Nanobody Variants Against the Bacterial Ribonuclease P Protein

Our target is the protein component of bacterial ribonuclease P, the enzyme that trims the 5′ leader from precursor transfer RNA. The site takes in a helix near its N-terminus, the neighbouring strands and loops, and parts of other helices, and it mixes hydrophobic side chains with many basic ones.

Here is the target: MVKRQQFLDCYEQGRRYHSKGFILFVLERPVPPDHWRVGLAVSRKVGHAAHRNRVKRLLREFFRLHRASLPGGVDIVAVPKKHLDVPGLTLDTLTRDLEPAIAKIQADQERRSRQEGP

And here is our starting nanobody: ELQLVESGGGLVQAGGSLTVSCAASGFPSGIDFIGWSRQAPGKERELVAMITLNDIIFYADTVEGRFTISRDNAKNTLYLQMNSLKPEDTAMYYCVARTTDYYDGGNDIKVYWGQGTQVTVSG

A model of the two together, with the target as the first chain:
């Protein structure tokens, strides 16, 4: 698993999506549709180590629970925005924040697949 | 608007060191990353180092441990310190920045490139 190259590729070639608290860089890959990877780019600006670890844990749980809803064959880099309210962040508030962005990613991927159709 | 001008390339012996610089002007809002890409003859471009919008640094595996990216905000200058250079590091080195502006109905992605500076590693 080449994590550094995943980040480079997503920033260089991926599409940028937004939610209230996060930026997502999404790169479609020519791999089987049942495969996806998520990288977490959580800077020191989020806060102390406990805050960073909390954000990472919540993001990992969100993506694990939404694995079936994600478009197949993508790499995602999740980037918390500077103003993210980490003390108030829960799985529920994170889910409500990210679900519209996930839906937009799915809709965009479906549109591109129809344009490339048989 | 954003202009990137590289300097500091040249000829260096294998095992040697070289620093390239990028003078940047007019940073727009919405920068995704600024970094260094290289292109060796007959090869595709390779992003080797970047500083992201939230100040995280990433390196390609091919240069990890040997190259160091840094930024001097007072001078608006990006640097790439290259140590333990190998003949396969021979390439044109470009300063590169990507921005994304959100508009209704889509993303406006722009990529800014400098002119490049040649690094040649002999031996």
């Amino acid at each position: 698993m080449v994590k550094r190259q995943q980040f480079l590729d997503c920033y260089e070639q991926g599409r940028r999506y937004h939610s209230k608290g996060f930026i997502l860089f999404v790169l479609e890959r020519p791999v089987p549709p049942d495969h996806w990877r998520v990288g977490l780019a959580v800077s020191r600006k989020v806060g102390h180590a406990a805050h960073r670890n909390r954000v990472k844990r919540l993001l990992r749980e969100f993506f694990r629970l939404h694995r079936a809803s994600l478009p197949g064959g993508v790499d995602i880099v999740a980037v918390p925005k500077k103003h993210l309210d980490v003390p108030g962040l829960t799985l529920d508030t994170l889910t409500r924040d990210l679900e519209p962005a996930i839906a937009k990613i799915q809709a965009d991927q479906e549109r591109r697949s129809r344009q490339e159709g048989p | 608007e954003l202009q990137l001008v590289e300097s500091g390339g040249g000829l260096v012996q294998a095992g040697g060191s070289l620093t390239v610089s990028c003078a940047a002007s007019g940073f727009p809002s919405g920068i995704d990353f600024i970094g260094w890409s290289r292109q060796a003859p007959g090869k595709e471009r390779e992003l080797v180092a970047m500083i992201t919008l939230n100040d995280i640094i990433f390196y390609a595996d091919t240069v990890e441990g040997r190259f160091t990216i840094s930024r001097d905000n007072a001078k608006n200058t990006l640097y790439l310190q290259m140590n333990s250079l190998k003949p396969e590091d021979t390439a044109m080195y470009y300063c590169v920045a990507r921005t994304t502006d959100y508009y209704d109905g889509g993303n406006d992605i722009k990529v800014y490139w400098g002119q490049g500076t040649q690094v040649t590693v002999s031996g």

Every structure and every effect on binding here comes from computation, not experiment. Residues are numbered sequentially along each chain, without an antibody numbering scheme. At each step we make a substitution in the reference, meaning the best design so far, and compare the two.

1. Relative to the reference, N107->Y probably binds far worse. In CDR3, the asparagine hydrogen-bonds to the backbone of target R16. Tyrosine carries its polar group much farther out and may be unable to make that bond, though the variant yields no reliable complex to inspect. We keep N107.

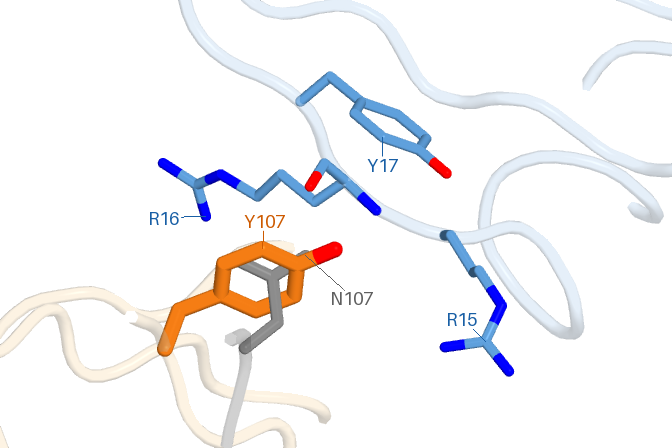
N107->Y is overlaid on the reference pose, with the old side chain gray, the new one orange, and target R15, R16 and Y17 blue. Dashes in these pictures mark polar contacts in a single prediction; the discussion ignores those that don't recur across predictions.

2. Were the binder to take on I56->V, the expected result would be a large loss of binding. This CDR2 isoleucine rests against target A41, V42 and S43. Valine is just one carbon smaller, yet the binder's placement becomes uncertain, which suggests that the full reach of isoleucine matters. I56 stays.

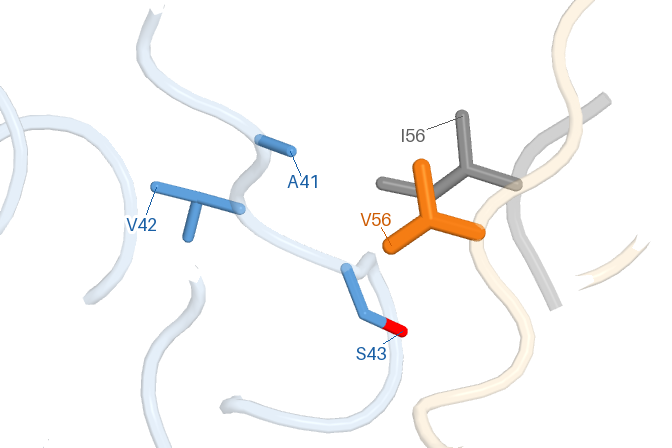
I56->V is shown beside target A41, V42 and S43.

3. Consider N54->R, which is predicted to worsen binding sharply. The CDR2 asparagine hydrogen-bonds to the backbone of target A41 and lies against S43 and V79. Arginine gives no dependable pose, plausibly because a long, positive side chain suits neither the space nor the target's nearby lysines. We set it aside.

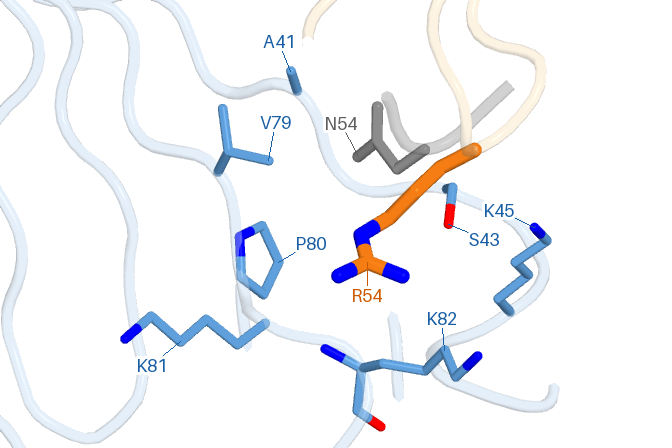
N54->R is laid onto the reference pose near target A41, S43, K45, V79 and K82.

4. Once F33->H is introduced, the modelled interaction weakens greatly. From CDR1, phenylalanine contacts Y11 and E12 on the target helix. Histidine is smaller and more polar, so it may cover that surface poorly, although its own contacts cannot be assigned with confidence. We retain F33.

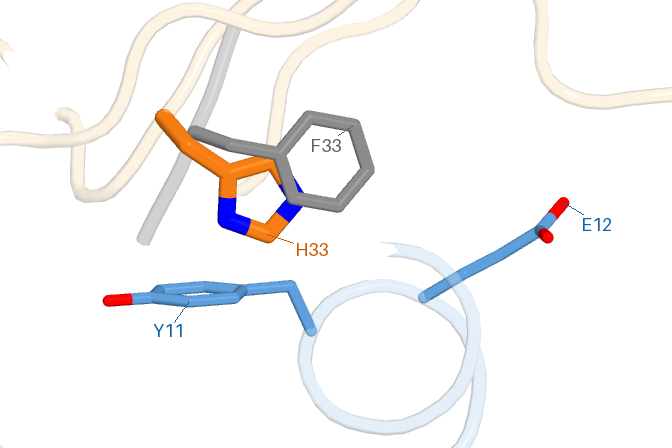
F33->H is superimposed on the reference pose beside target Y11 and E12.

5. D32->I appears highly detrimental to predicted binding. This CDR1 aspartate forms a salt bridge with target R16 and touches F25. Isoleucine cannot pair with a charge, and losing that pairing is a likely reason the variant finds no convincing pose. D32 remains.

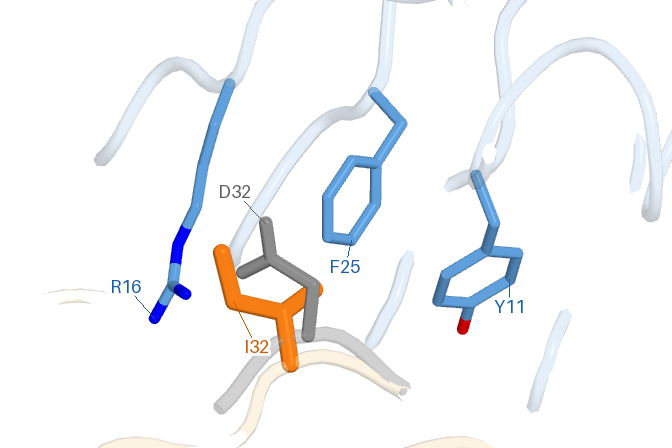
D32->I is placed on the reference pose among target Y11, R16 and F25.

6. R98->G makes computed binding much weaker. From CDR3, arginine hydrogen-bonds to the target backbone at Y11, E12 and G14, where the helix ends. Such helix ends expose carbonyl oxygens that suit arginine well. Glycine has no side chain to offer them, and the docking becomes uncertain, so we keep R98.

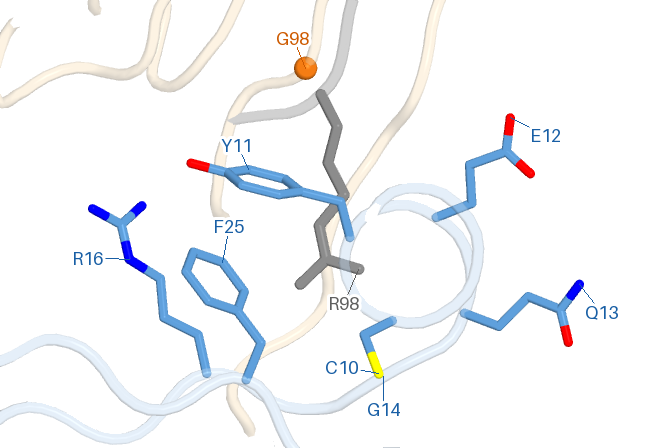
R98->G is shown with target Y11, E12, G14 and their neighbours.

7. Relative to the reference, M50->F is expected to bind far worse. This CDR2 methionine nestles against target L8 and Y11. A flexible chain can adapt to that surface where a rigid ring may crowd it, but we have no trustworthy structure of the variant to confirm this. M50 stays.

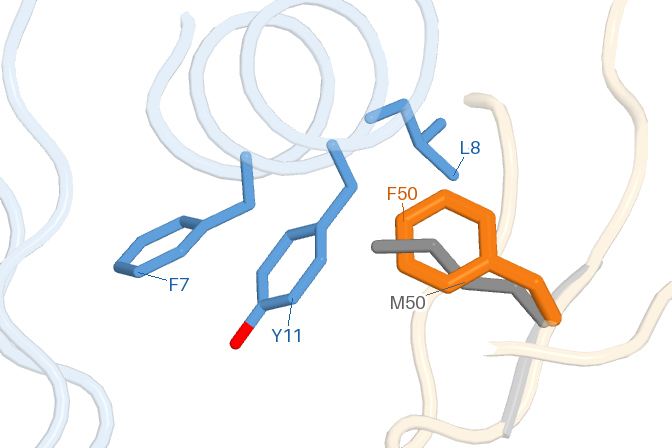
M50->F is overlaid on the reference pose next to target F7, L8 and Y11.

8. Were the binder to take on V111->K, the predicted result would be an improvement in binding. Valine at this CDR3 position makes no consistent contact, whereas lysine reaches target E12. Its length and complementary charge presumably help, even as binder G30 loses its backbone hydrogen bond to target R16. This variant becomes the reference.

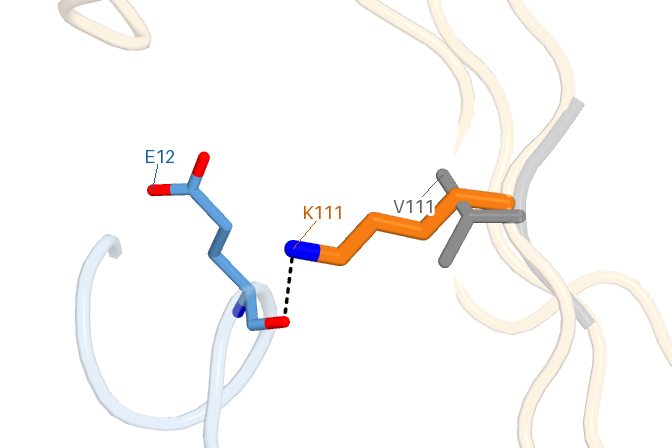
V111->K is shown beside target E12.

9. Consider T52->M, which is computed to worsen binding severely. The compact CDR2 threonine sits against target Y11. With methionine the binder has no well-defined placement, perhaps because there is too little room beside that ring for a longer chain. We keep T52.

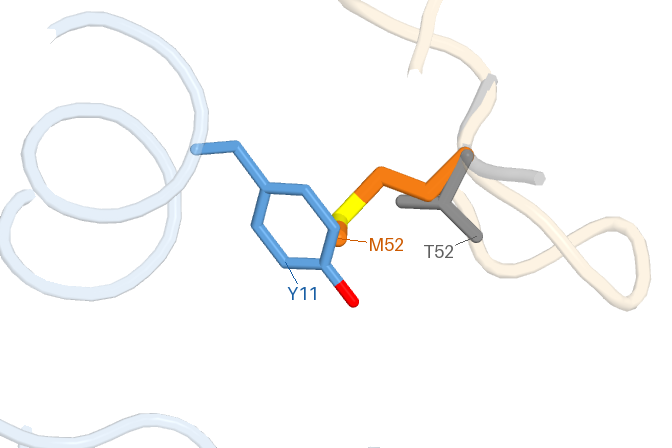
T52->M is laid onto the reference pose next to target Y11.

10. Once T100->L is introduced, the predicted interaction weakens greatly. In CDR3, threonine lies against target R16. Leucine is larger and wholly nonpolar, so it may fit poorly beside that arginine, though the resulting complex is too uncertain to tell us. The reference is unchanged.

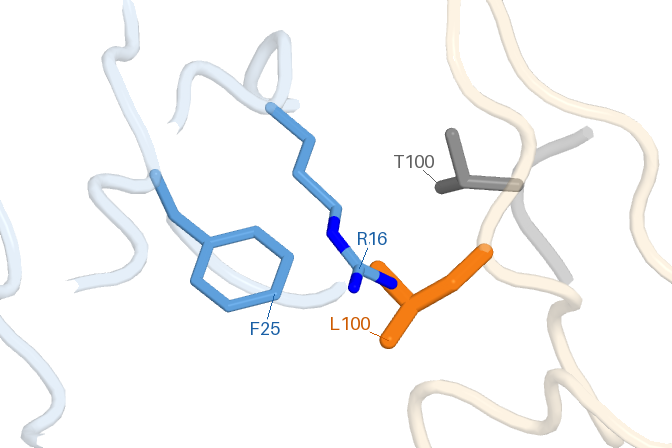
T100->L is superimposed on the reference pose near target R16 and F25.

11. M50->T appears strongly detrimental to modelled binding. Back in CDR2, we exchange the methionine that meets target L8 and Y11 for something short and polar, and no reliable pose emerges. Taken with phenylalanine, this suggests a need for hydrophobic bulk of moderate size. We hold on to M50.

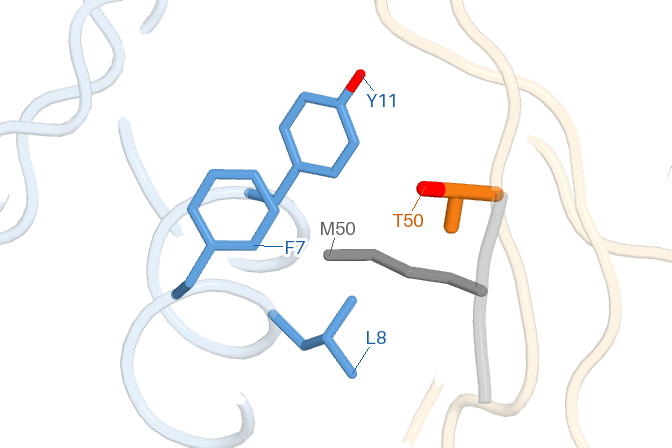
M50->T is shown with target F7, L8 and Y11.

12. I109->Y makes predicted binding stronger. The CDR3 isoleucine only grazes target G14 and R15, and tyrosine brushes E12, Q13 and G14 just as lightly. These faint contacts do not explain the gain. We carry Y109 forward together with K111.

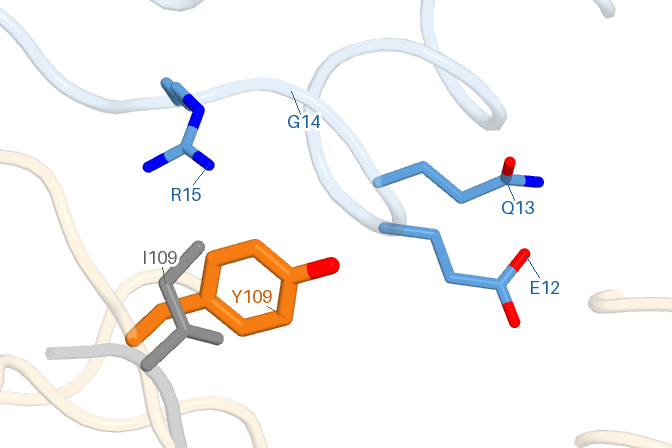
I109->Y is shown alongside target E12, Q13, G14 and R15.

13. Relative to the reference, L53->E is predicted to bind better. Here the CDR2 leucine merely skims target Y11, I23, F25 and V79. Glutamate instead forms a salt bridge with target R16, and binder N107 gains a backbone hydrogen bond to target R15. The charge pair seems worth more than loose hydrophobic contact, and E53 joins the reference.

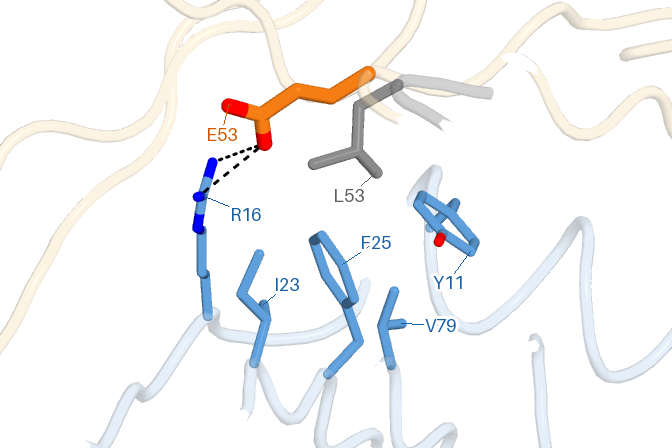
L53->E is shown among target Y11, R16, I23, F25 and V79.

14. Were the binder to take on F58->G, we would expect a loss of binding. The CDR2 ring covers target F7 and L8, while glycine scarcely reaches L8. Binder D55 also stops packing against target K45, and binder N107 loses its bond to R15. A new backbone hydrogen bond from binder D61 to target Q5 apparently cannot compensate, so F58 stays.

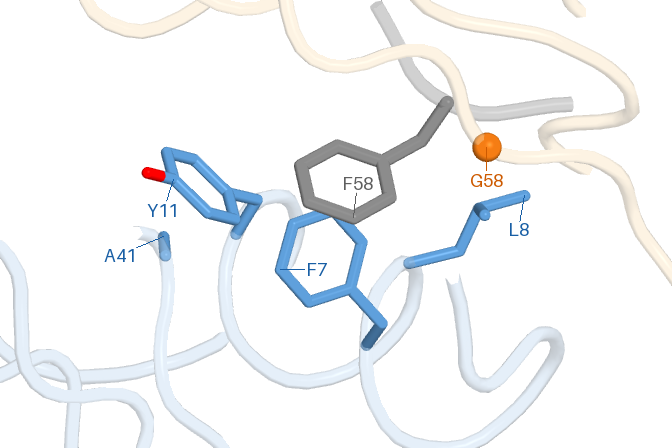
F58->G is shown near target F7, L8, Y11 and A41.

15. Consider E53->M, which is predicted to worsen binding. Methionine does settle against target I23 and F25, but the salt bridge to R16 goes, as does the bond from binder N107 to target R15. As with leucine, hydrophobic contact seems to serve this CDR2 position less well than a negative charge. We keep E53.

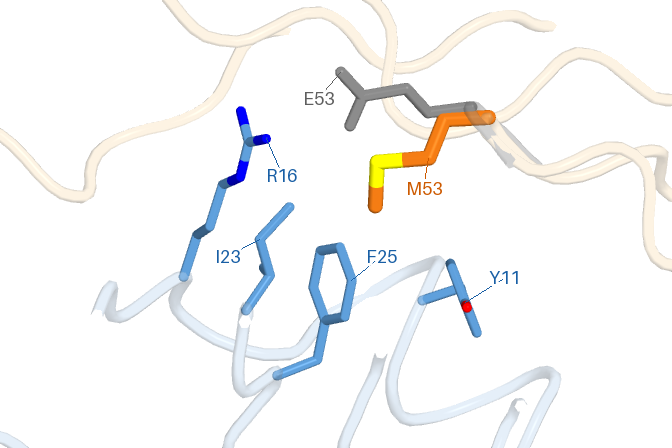
E53->M is shown with target Y11, R16, I23 and F25.

16. Once R98->Q is introduced, the computed interaction weakens sharply. Glutamine still hydrogen-bonds to the backbone of target Y11, but gives up arginine's bonds to E12 and G14 and its packing against Y11 and F25. Elsewhere in CDR3, N107 loses its bond to target R15, and Y109 loses the packing it now has against target Q13. Polarity alone seems insufficient, and R98 remains.

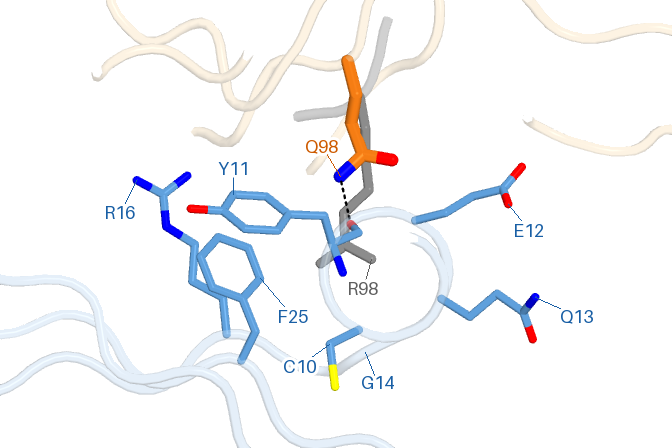
R98->Q is shown beside target Y11, E12, G14 and F25.

17. T100->D appears detrimental to predicted binding. Aspartate preserves the contact with target R16 and adds a salt bridge. Binder N107 trades its hydrogen bond to target R15 for packing against R15 and Y17 and a backbone-to-backbone bond with R16. These contacts look favorable and leave the loss unexplained. We stay with T100.

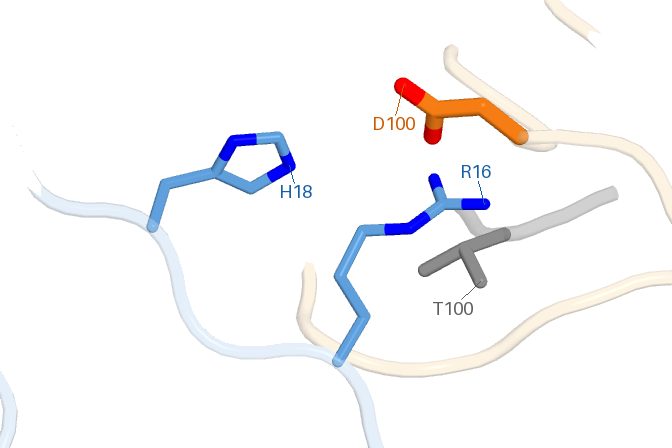
T100->D is shown next to target R16 and H18.

18. M50->I makes modelled binding scarcely different. Isoleucine meets target L8 and Y11 as methionine does, and binder F58 picks up contact with Y11. This fits the idea that a medium-sized hydrophobic side chain is enough here. With no clear gain, the reference keeps M50.

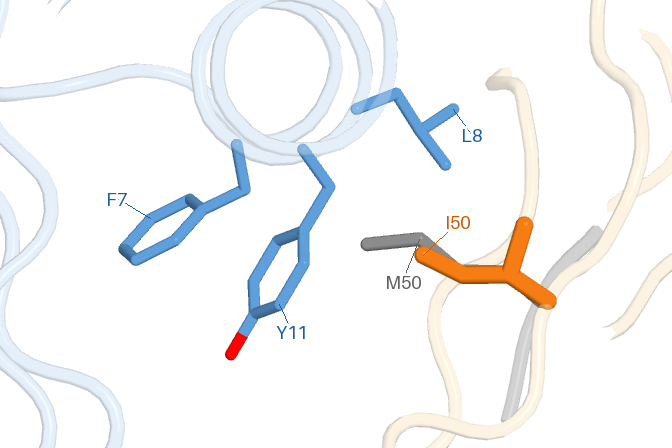
M50->I is shown against target F7, L8 and Y11.

Our best design therefore carries L53->E/I109->Y/V111->K. It is predicted to bind far better than the start, and its interface is modelled with confidence.

Here is its sequence: ELQLVESGGGLVQAGGSLTVSCAASGFPSGIDFIGWSRQAPGKERELVAMITENDIIFYADTVEGRFTISRDNAKNTLYLQMNSLKPEDTAMYYCVARTTDYYDGGNDYKKYWGQGTQVTVSG

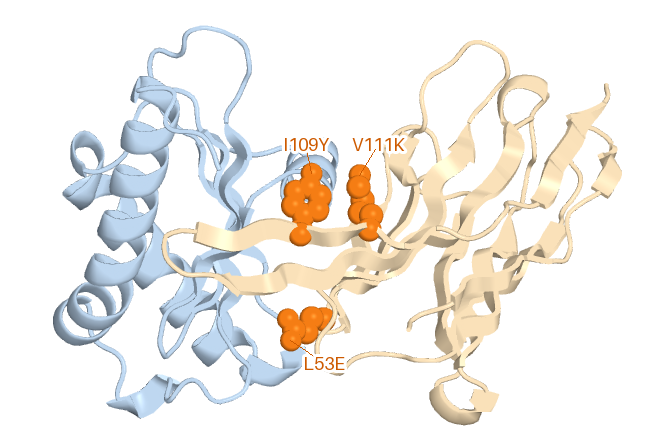
The whole final complex shows the target in pale blue and the binder in pale orange, with binder E53, Y109 and K111 as orange spheres.

So what does this target want? Over its helix residues F7, L8 and Y11, the predictions favor a closely fitted, largely hydrophobic binder surface: phenylalanines at 33 and 58, methionine or isoleucine at 50, and a compact threonine at 52. Nearby, they prefer binder I56 against target A41 through S43. They also favor polar residues that can hydrogen-bond along the target chain, with binder R98 at the end of the helix and asparagines at 54 and 107.

Around that core, the predictions favor well-placed complementary charge. In the final model, binder D32 and E53 pair with target R16, and binder K111 pairs with target E12. Tyrosine is preferred at binder position 109, beside target Q13, for less obvious reasons.

What should we avoid? The predictions argue against shortening binder I56, F58 or R98, putting a ring or a small polar residue at 50, and adding bulk at 52, 54, 100 or 107. Nor do they reward every salt bridge: facing the same target R16, an acid is favored at binder position 53, while threonine is preferred at 100.